The target is a DUF5615 domain-containing protein from Planctomycetota.

Target sequence: MTQAAIQFHLDECIPERVAHGLRRLDRECTTTHEAELRGATDLDHVEYCRKHAKVLVTRDRDFLRIADQGHEHAGIIFWTEKHPPSQLVRDIDALCFQTTLAELRNAVIYV

Starting nanobody, numbered sequentially along the chain: EVQLVESGGGLVQAGGSLRLSCVASGIIIRTHQIAWYRQPPGNERDWVATIVKSITLYADSVKGRFTVSRDNAKNTLYLQMNSLEPEDTATYYCWDYKLEIWGQGTLVTVSS

Structure prediction before any mutation:
Amino acid sequence: MTQAAIQFHLDECIPERVAHGLRRLDRECTTTHEAELRGATDLDHVEYCRKHAKVLVTRDRDFLRIADQGHEHAGIIFWTEKHPPSQLVRDIDALCFQTTLAELRNAVIYV
Amino acid sequence: EVQLVESGGGLVQAGGSLRLSCVASGIIIRTHQIAWYRQPPGNERDWVATIVKSITLYADSVKGRFTVSRDNAKNTLYLQMNSLEPEDTATYYCWDYKLEIWGQGTLVTVSS
């Protein structure tokens, strides 16, 4: 069986250059603007990601709280901002080689 | 008080192996994301490996040579380092992402 490709959704707080960097590496992603989620709640973002099987990329701690409350999700990558956006792109790319969408379900990964 | 205490460092010849330990107290290690970092002399700390849930992640420079694992009964994280190279010389640290705390570090020196 072919393993499904991991797709990403970038929260509005993630710089657009991260989306550009991911796409240069052939990683499929959407931004809040592209998904027409401007003004949407944090839970709306989580539900969008769960419905579309996308891993949410964020630096907003509210998503950590949502996960701690037991809301199901397709995976969250939490950017700690200890490193610049170019490293976030590389970390996400590297993660795709080392895990699966199934393993990421309901996982919160700090980068 | 929460502490992470690294041990197992030392001097080893290139091609050799070492197993590092990181013993946690004050937390249940299974419920945290803990990573190994290393700081080569005169350089910044670099990420090495992470374990969270069933996911293990490795830096490209150590992939295939290092293995991170966890023993929940001993509340301990391990880093098995094989095929060591001089470039692996560094002080190795544990980092807890949730609490944002470091251990004291353990020095690994790899000689040619």

All structures and binding outcomes here are in silico predictions, not measurements.

Trial 1 makes p.Glu100Asp in the binder's CDR3, and predicted affinity falls. Glu100 forms a salt bridge with target Arg61, whereas Asp100 pairs with target Lys82 in a shifted pose. The charge is unchanged, so the shorter reach of aspartate may be the cost. The starting nanobody remains the best design so far.

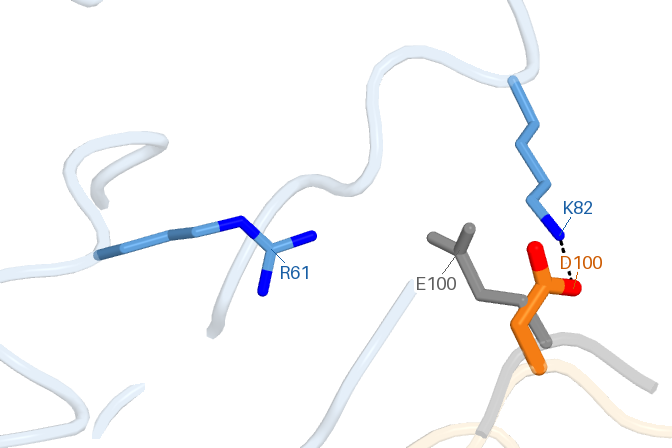
Close-up of p.Glu100Asp with target Arg61 and Lys82, showing the old side chain in gray, the new one in orange and target residues in blue. Each close-up shows one of several predicted models, with close polar atoms joined by dashes; only those that persist from model to model count as bonds in the text.

Trial 2 combines p.Ile55Leu in CDR2 with p.Tyr97Ile in CDR3, and the modelled interface deteriorates sharply. Ile55 lies against target Glu103 and Leu104, and Tyr97 against target Tyr110, but the variant cannot be placed reliably. Altered branching at 55 or the missing ring at 97 could be responsible. Both substitutions are dropped.

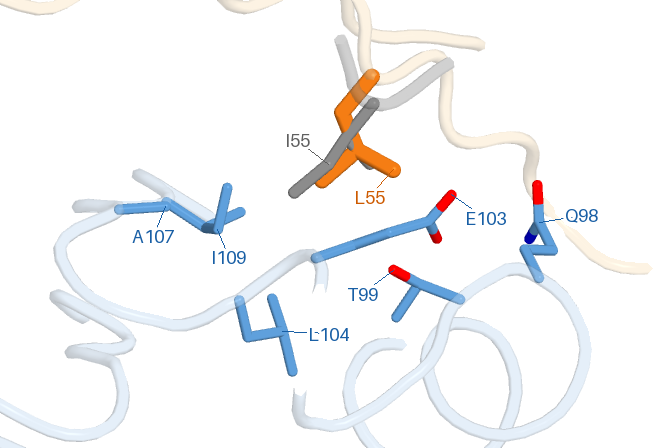
Close-up of p.Ile55Leu with target residues including Glu103 and Leu104.

In trial 3, p.Val52Ile and p.Thr56Leu, both in CDR2, together raise predicted affinity. Position 52 stays against target Ile109, and where Thr56 only grazes target Gln98, Leu56 hydrogen-bonds to it through its backbone. The pose shifts, bringing binder Trp47 against target His83 and Gln87 while binder Lys53 loses target Arg105 and Ala107. Neither substitution can be credited alone, and both enter the best design so far.

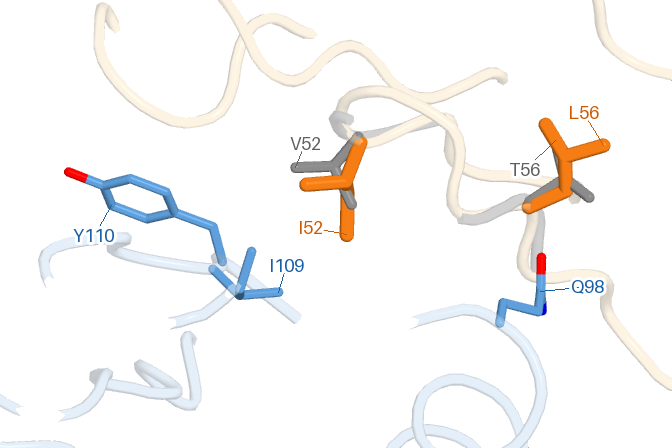
Close-up of p.Val52Ile and p.Thr56Leu with target Gln98, Ile109 and Tyr110, the old binder laid onto the new pose.

Trial 4 introduces p.Leu56Pro and p.Tyr58Trp in CDR2, a pair expected to hurt binding badly. Leu56's backbone bond to target Gln98 and Tyr58's faint contact with target Gln87 both disappear. Proline has no amide hydrogen and restricts the backbone, which could disturb this stretch, although the bulkier tryptophan may contribute. Neither is kept.

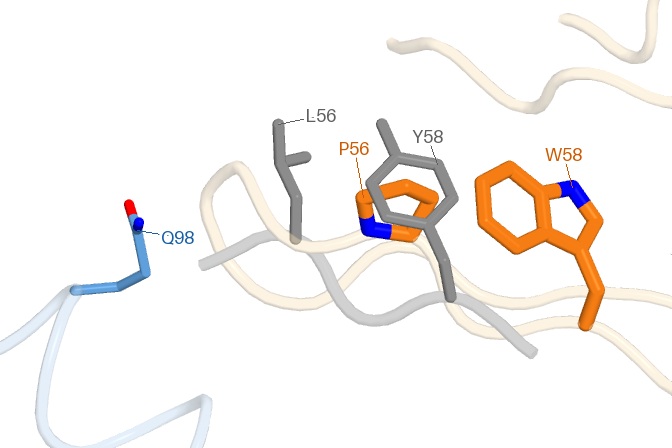
Close-up of p.Leu56Pro and p.Tyr58Trp with target Gln98.

Trial 5 pairs the reversion p.Ile52Val with p.Tyr97Pro, and the modelled interface improves. Val52 still meets target Ile109. Tyr97 touches target Thr80 and Tyr110, while Pro97 keeps only Tyr110. The pose moves again, restoring binder Lys53 to target Ala107 and binder Ile55 to target Glu103 and Leu104. Proline may stiffen CDR3 while offering a compact surface to the aromatic ring, though this trial cannot separate it from the reversion. The best design so far now carries Val52, Leu56 and Pro97.

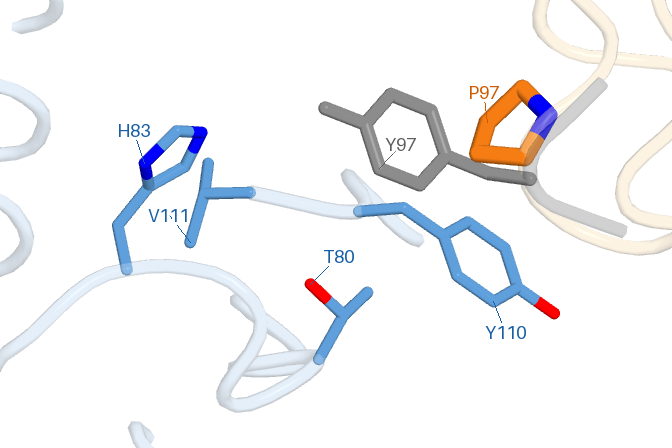
Close-up of p.Tyr97Pro with target Thr80, His83, Tyr110 and Val111.

With p.Ile55Thr and p.Tyr58His, trial 6 underperforms in silico by a wide margin. Thr55 leaves target Glu103 and Leu104 for Leu95 and Gln98. His58 merely brushes target Gln87, without the backbone hydrogen bond that Tyr58 makes to target Gln98. Binder Leu57 and Lys63 also lose that glutamine, suggesting that CDR2 has slipped from its seat. The pair is discarded.

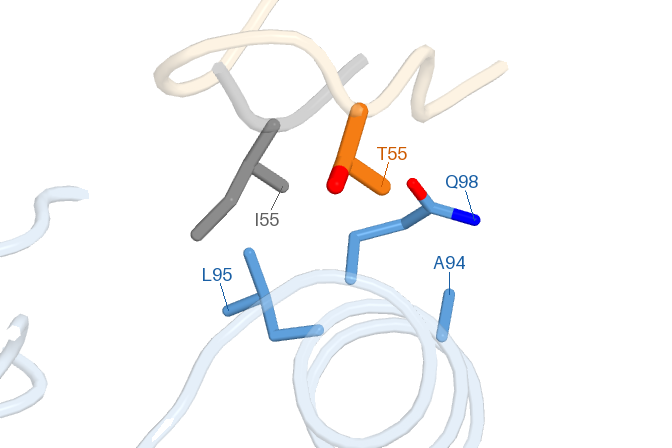
Close-up of p.Ile55Thr with target Ala94, Leu95 and Gln98, the old binder laid onto the new pose.

Trial 7 tests p.Ile55Met with p.Pro97Ile, and predicted affinity drops steeply. Met55 retains target Glu103 but not Leu104, while Ile97 stays on target Tyr110. In the shifted pose, binder Lys98 loses Tyr110 and binder Glu100 loses the salt bridge it now makes with target Lys82. Both newcomers are hydrophobic, so shape and flexibility probably matter here too. Neither is carried forward.

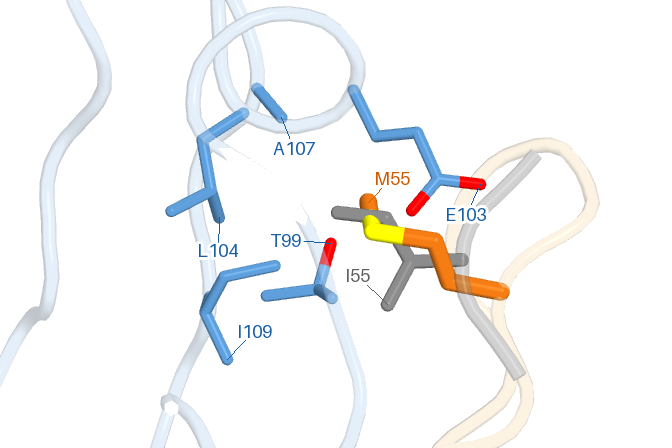
Close-up of p.Ile55Met with target residues including Glu103, Leu104 and Ile109.

Trial 8 makes p.Ile55Thr alone, which is expected to hurt binding severely. Thr55 hydrogen-bonds to target Glu103 in place of isoleucine's packing against Glu103 and Leu104. The pose shifts, and binder Gln33 loses its bond to the backbone of target Tyr110, finding that of Val108 instead. A polar bond apparently cannot replace the nonpolar fit. Together with the paired leucine and methionine results, this suggests that the site prefers isoleucine's particular shape. Ile55 stays.

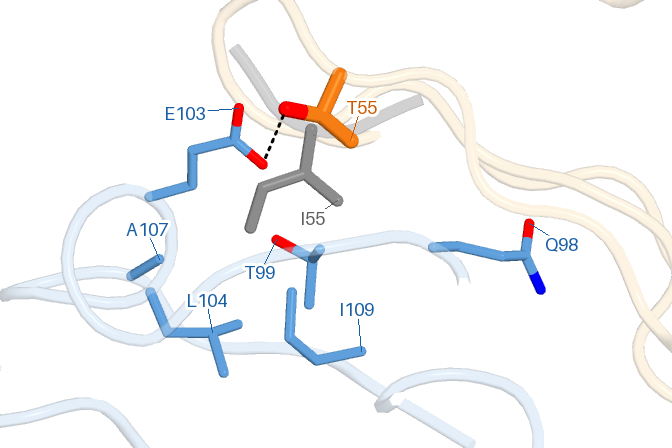
Close-up of p.Ile55Thr with target residues including Gln98, Glu103 and Leu104.

Trial 9 brings together p.Tyr58Thr and p.Lys98Val, and the modelled interface deteriorates greatly. Tyr58 bonds through its backbone to target Gln98, while binder Lys98 forms a salt bridge with target Asp68 and lies along target Tyr110. The variant has no dependable pose. Valine lacks both the charge and the reach of lysine, a plausible cause, though Thr58 may share the blame. Both are set aside.

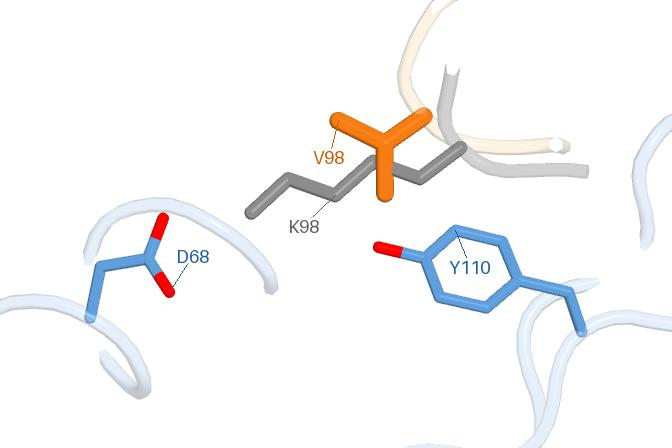
Close-up of p.Lys98Val with target Asp68 and Tyr110.

In trial 10, p.Trp95Tyr in CDR3 raises predicted affinity. Both rings make only glancing contact with target Lys82, so the contacts do not explain the gain. Tyr95 joins the best design so far.

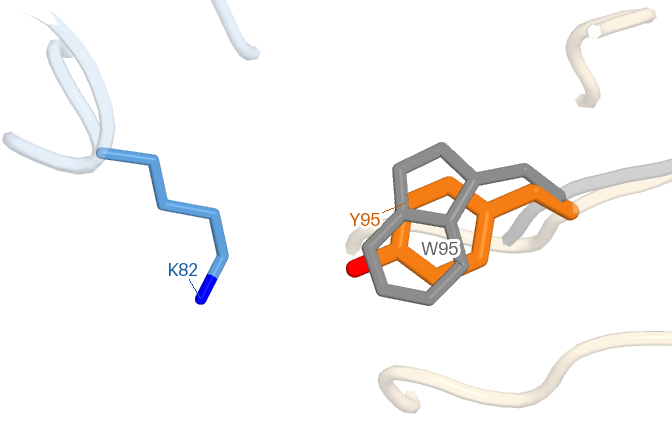
Close-up of p.Trp95Tyr with target Lys82.

Trial 11 combines p.Ser54Asn in CDR2 with p.Lys98Phe, and predicted affinity falls a long way. Ser54 only skims target Glu103, whereas Lys98 engages target Asp68 and Tyr110, and no credible pose emerges once they are replaced. Phenylalanine could pack against a tyrosine but cannot pair with an aspartate. As with valine, the lost charge is a likely factor, though neither trial isolates it. The pair is not retained.

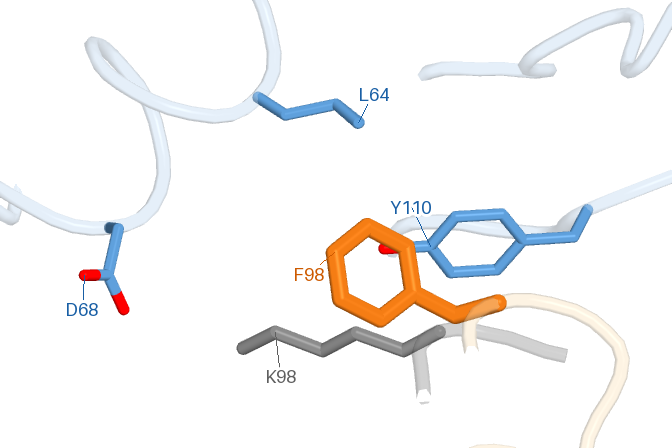
Close-up of p.Lys98Phe with target Leu64, Asp68 and Tyr110.

The substitutions in trial 12, p.Leu57Ala and p.Tyr95Thr, heavily underperform in silico. Leu57 rests on target Gln98 and Tyr95 grazes target Lys82, but the variant's placement is uncertain. Both side chains shrink, which may remove packing at the interface or support within the nanobody. Leu57 and Tyr95 remain.

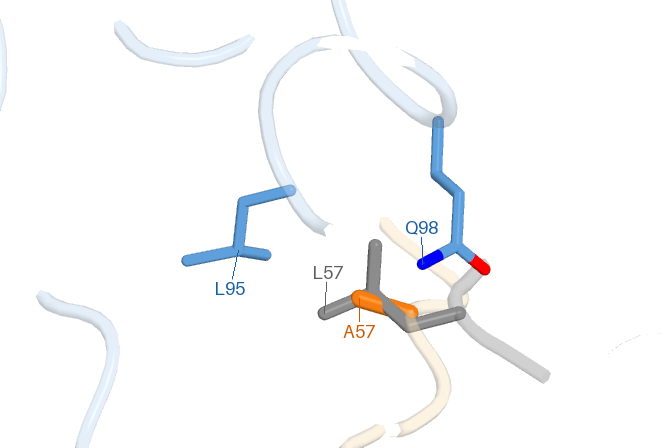
Close-up of p.Leu57Ala with target Leu95 and Gln98.

Trial 13 applies p.Tyr95His and p.Glu100Tyr, and the modelled interface deteriorates markedly. His95 loses Tyr95's slight contact with target Lys82, and Tyr100 only packs against that lysine where Glu100 forms a salt bridge. With the aspartate result, this suggests that position 100 needs both charge and reach, although His95 confounds the comparison. Both are dropped.

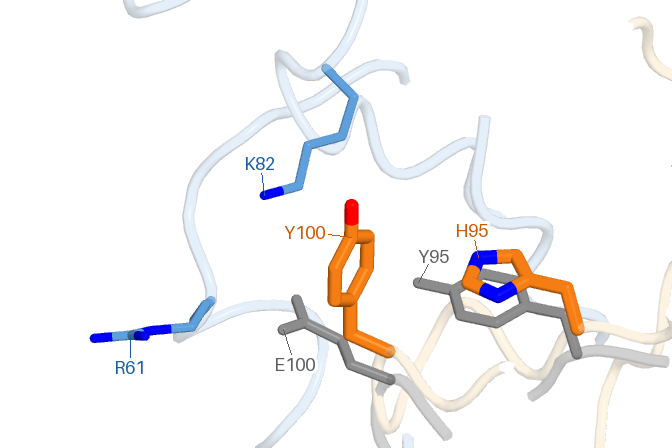
Close-up of p.Glu100Tyr and p.Tyr95His with target Arg61 and Lys82.

Trial 14 makes the single reversion p.Pro97Tyr, and predicted affinity falls. Either residue lies against target Tyr110, but with tyrosine present, the neighbouring binder Lys98 loses both target Asp68 and Tyr110. A new contact between binder Leu57 and target Leu95 does not compensate. This isolates a benefit of proline, perhaps in holding Lys98 in place, and Pro97 stays.

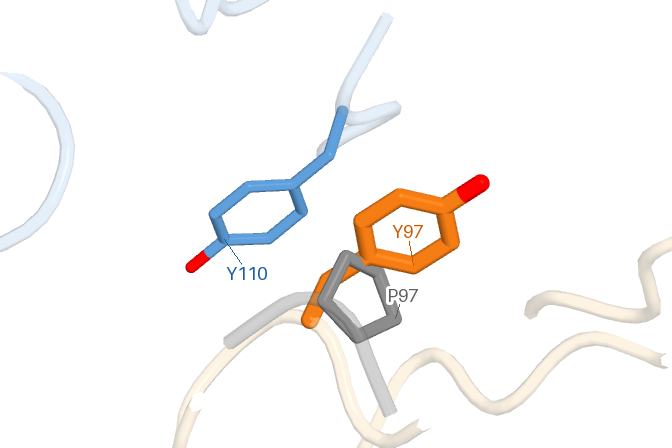
Close-up of p.Pro97Tyr with target Tyr110.

Trial 15 turns to CDR1 with p.Gln33Phe, which is expected to hurt binding greatly. Gln33 packs against target Tyr110 and hydrogen-bonds to its backbone, whereas the Phe33 variant yields no trustworthy pose. A phenyl ring cannot make that bond, which likely helps position the binder. Gln33 is kept.

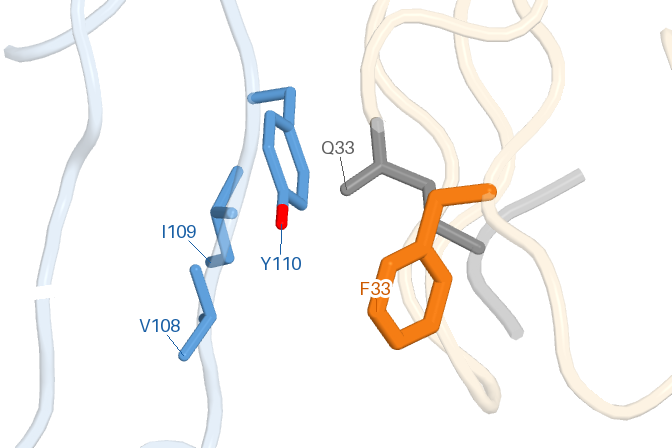
Close-up of p.Gln33Phe with target Val108, Ile109 and Tyr110.

In trial 16, p.Ile29Val in CDR1 accompanies p.Pro97Tyr, and the design underperforms in silico. Neither residue at 29 makes lasting contact with the target. Tyr97 meets target Tyr110 as proline does, but binder Lys98 again comes away from that ring. The result resembles the reversion alone, with no sign of rescue by Val29, and neither is adopted.

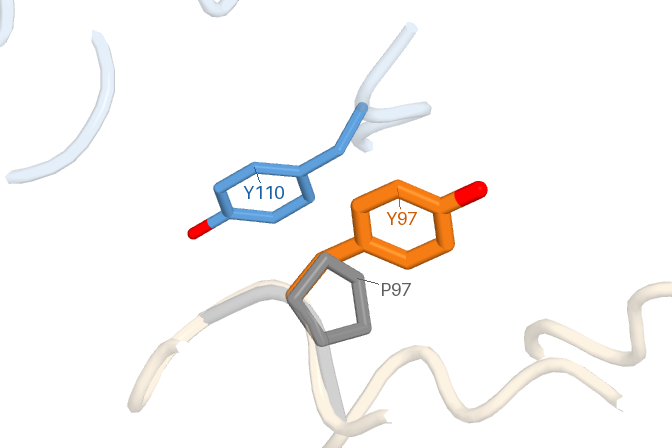
Close-up of p.Pro97Tyr with target Tyr110.

Trial 17 makes p.Gln33Met, and predicted affinity falls sharply. Glutamine's packing and hydrogen bond at target Tyr110 give way to a complex that cannot be modelled with confidence. Methionine is similar in size but has no amide, so it points, like phenylalanine, to lost hydrogen bonding more than to bulk. Gln33 remains.

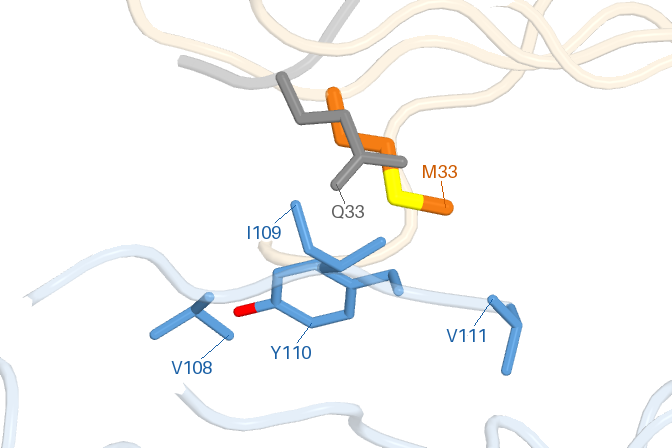
Close-up of p.Gln33Met with target Val108, Ile109, Tyr110 and Val111.

The best design overall comes from trial 10 and differs from the start by p.Thr56Leu, p.Trp95Tyr and p.Tyr97Pro. Its predicted binding is far better than the starting nanobody's, and its interface is modelled with confidence.

Final sequence: EVQLVESGGGLVQAGGSLRLSCVASGIIIRTHQIAWYRQPPGNERDWVATIVKSILLYADSVKGRFTVSRDNAKNTLYLQMNSLEPEDTATYYCYDPKLEIWGQGTLVTVSS

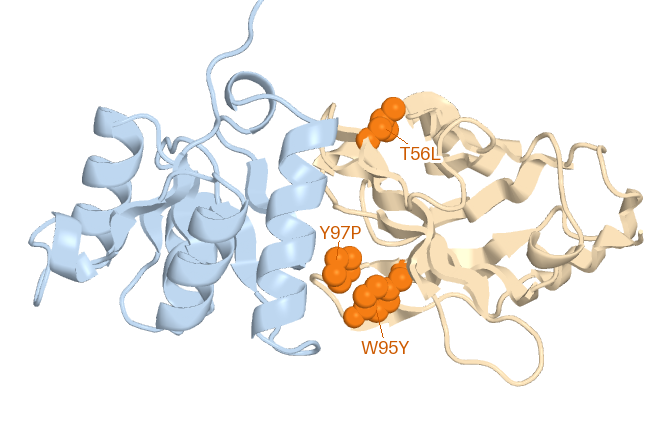
The whole final complex, with the target in pale blue, the binder in pale orange and the side chains that differ from the start as orange spheres.

The predictions favor a binder that holds the target's strand from Ala107 to Tyr110. Around target Tyr110, they favor a hydrogen-bonding glutamine at binder position 33, a compact proline at 97 and a long, positive lysine at 98 that also reaches target Asp68. Binder Val52 covers target Ile109, and binder Lys53 lies on target Ala107 and bonds to the backbone of target Arg105.

On the neighbouring helices, the predictions favor a branched, nonpolar isoleucine at binder position 55 against target Glu103 and Leu104, with binder Leu57 and the backbone of Tyr58 meeting target Gln98. They also favor glutamate at binder position 100, paired with target Lys82, and tyrosine over tryptophan at 95. Leu56 is retained, though its own contribution is never isolated.

The clearest changes to avoid in the binder are nonpolar replacements for Gln33, threonine at 55, tyrosine at 97 and a shorter acid at 100. Removing the charge at 98 or 100, trimming Leu57, replacing Tyr58 and placing proline at 56 are also predicted to be unfavorable, although that evidence comes only from paired substitutions.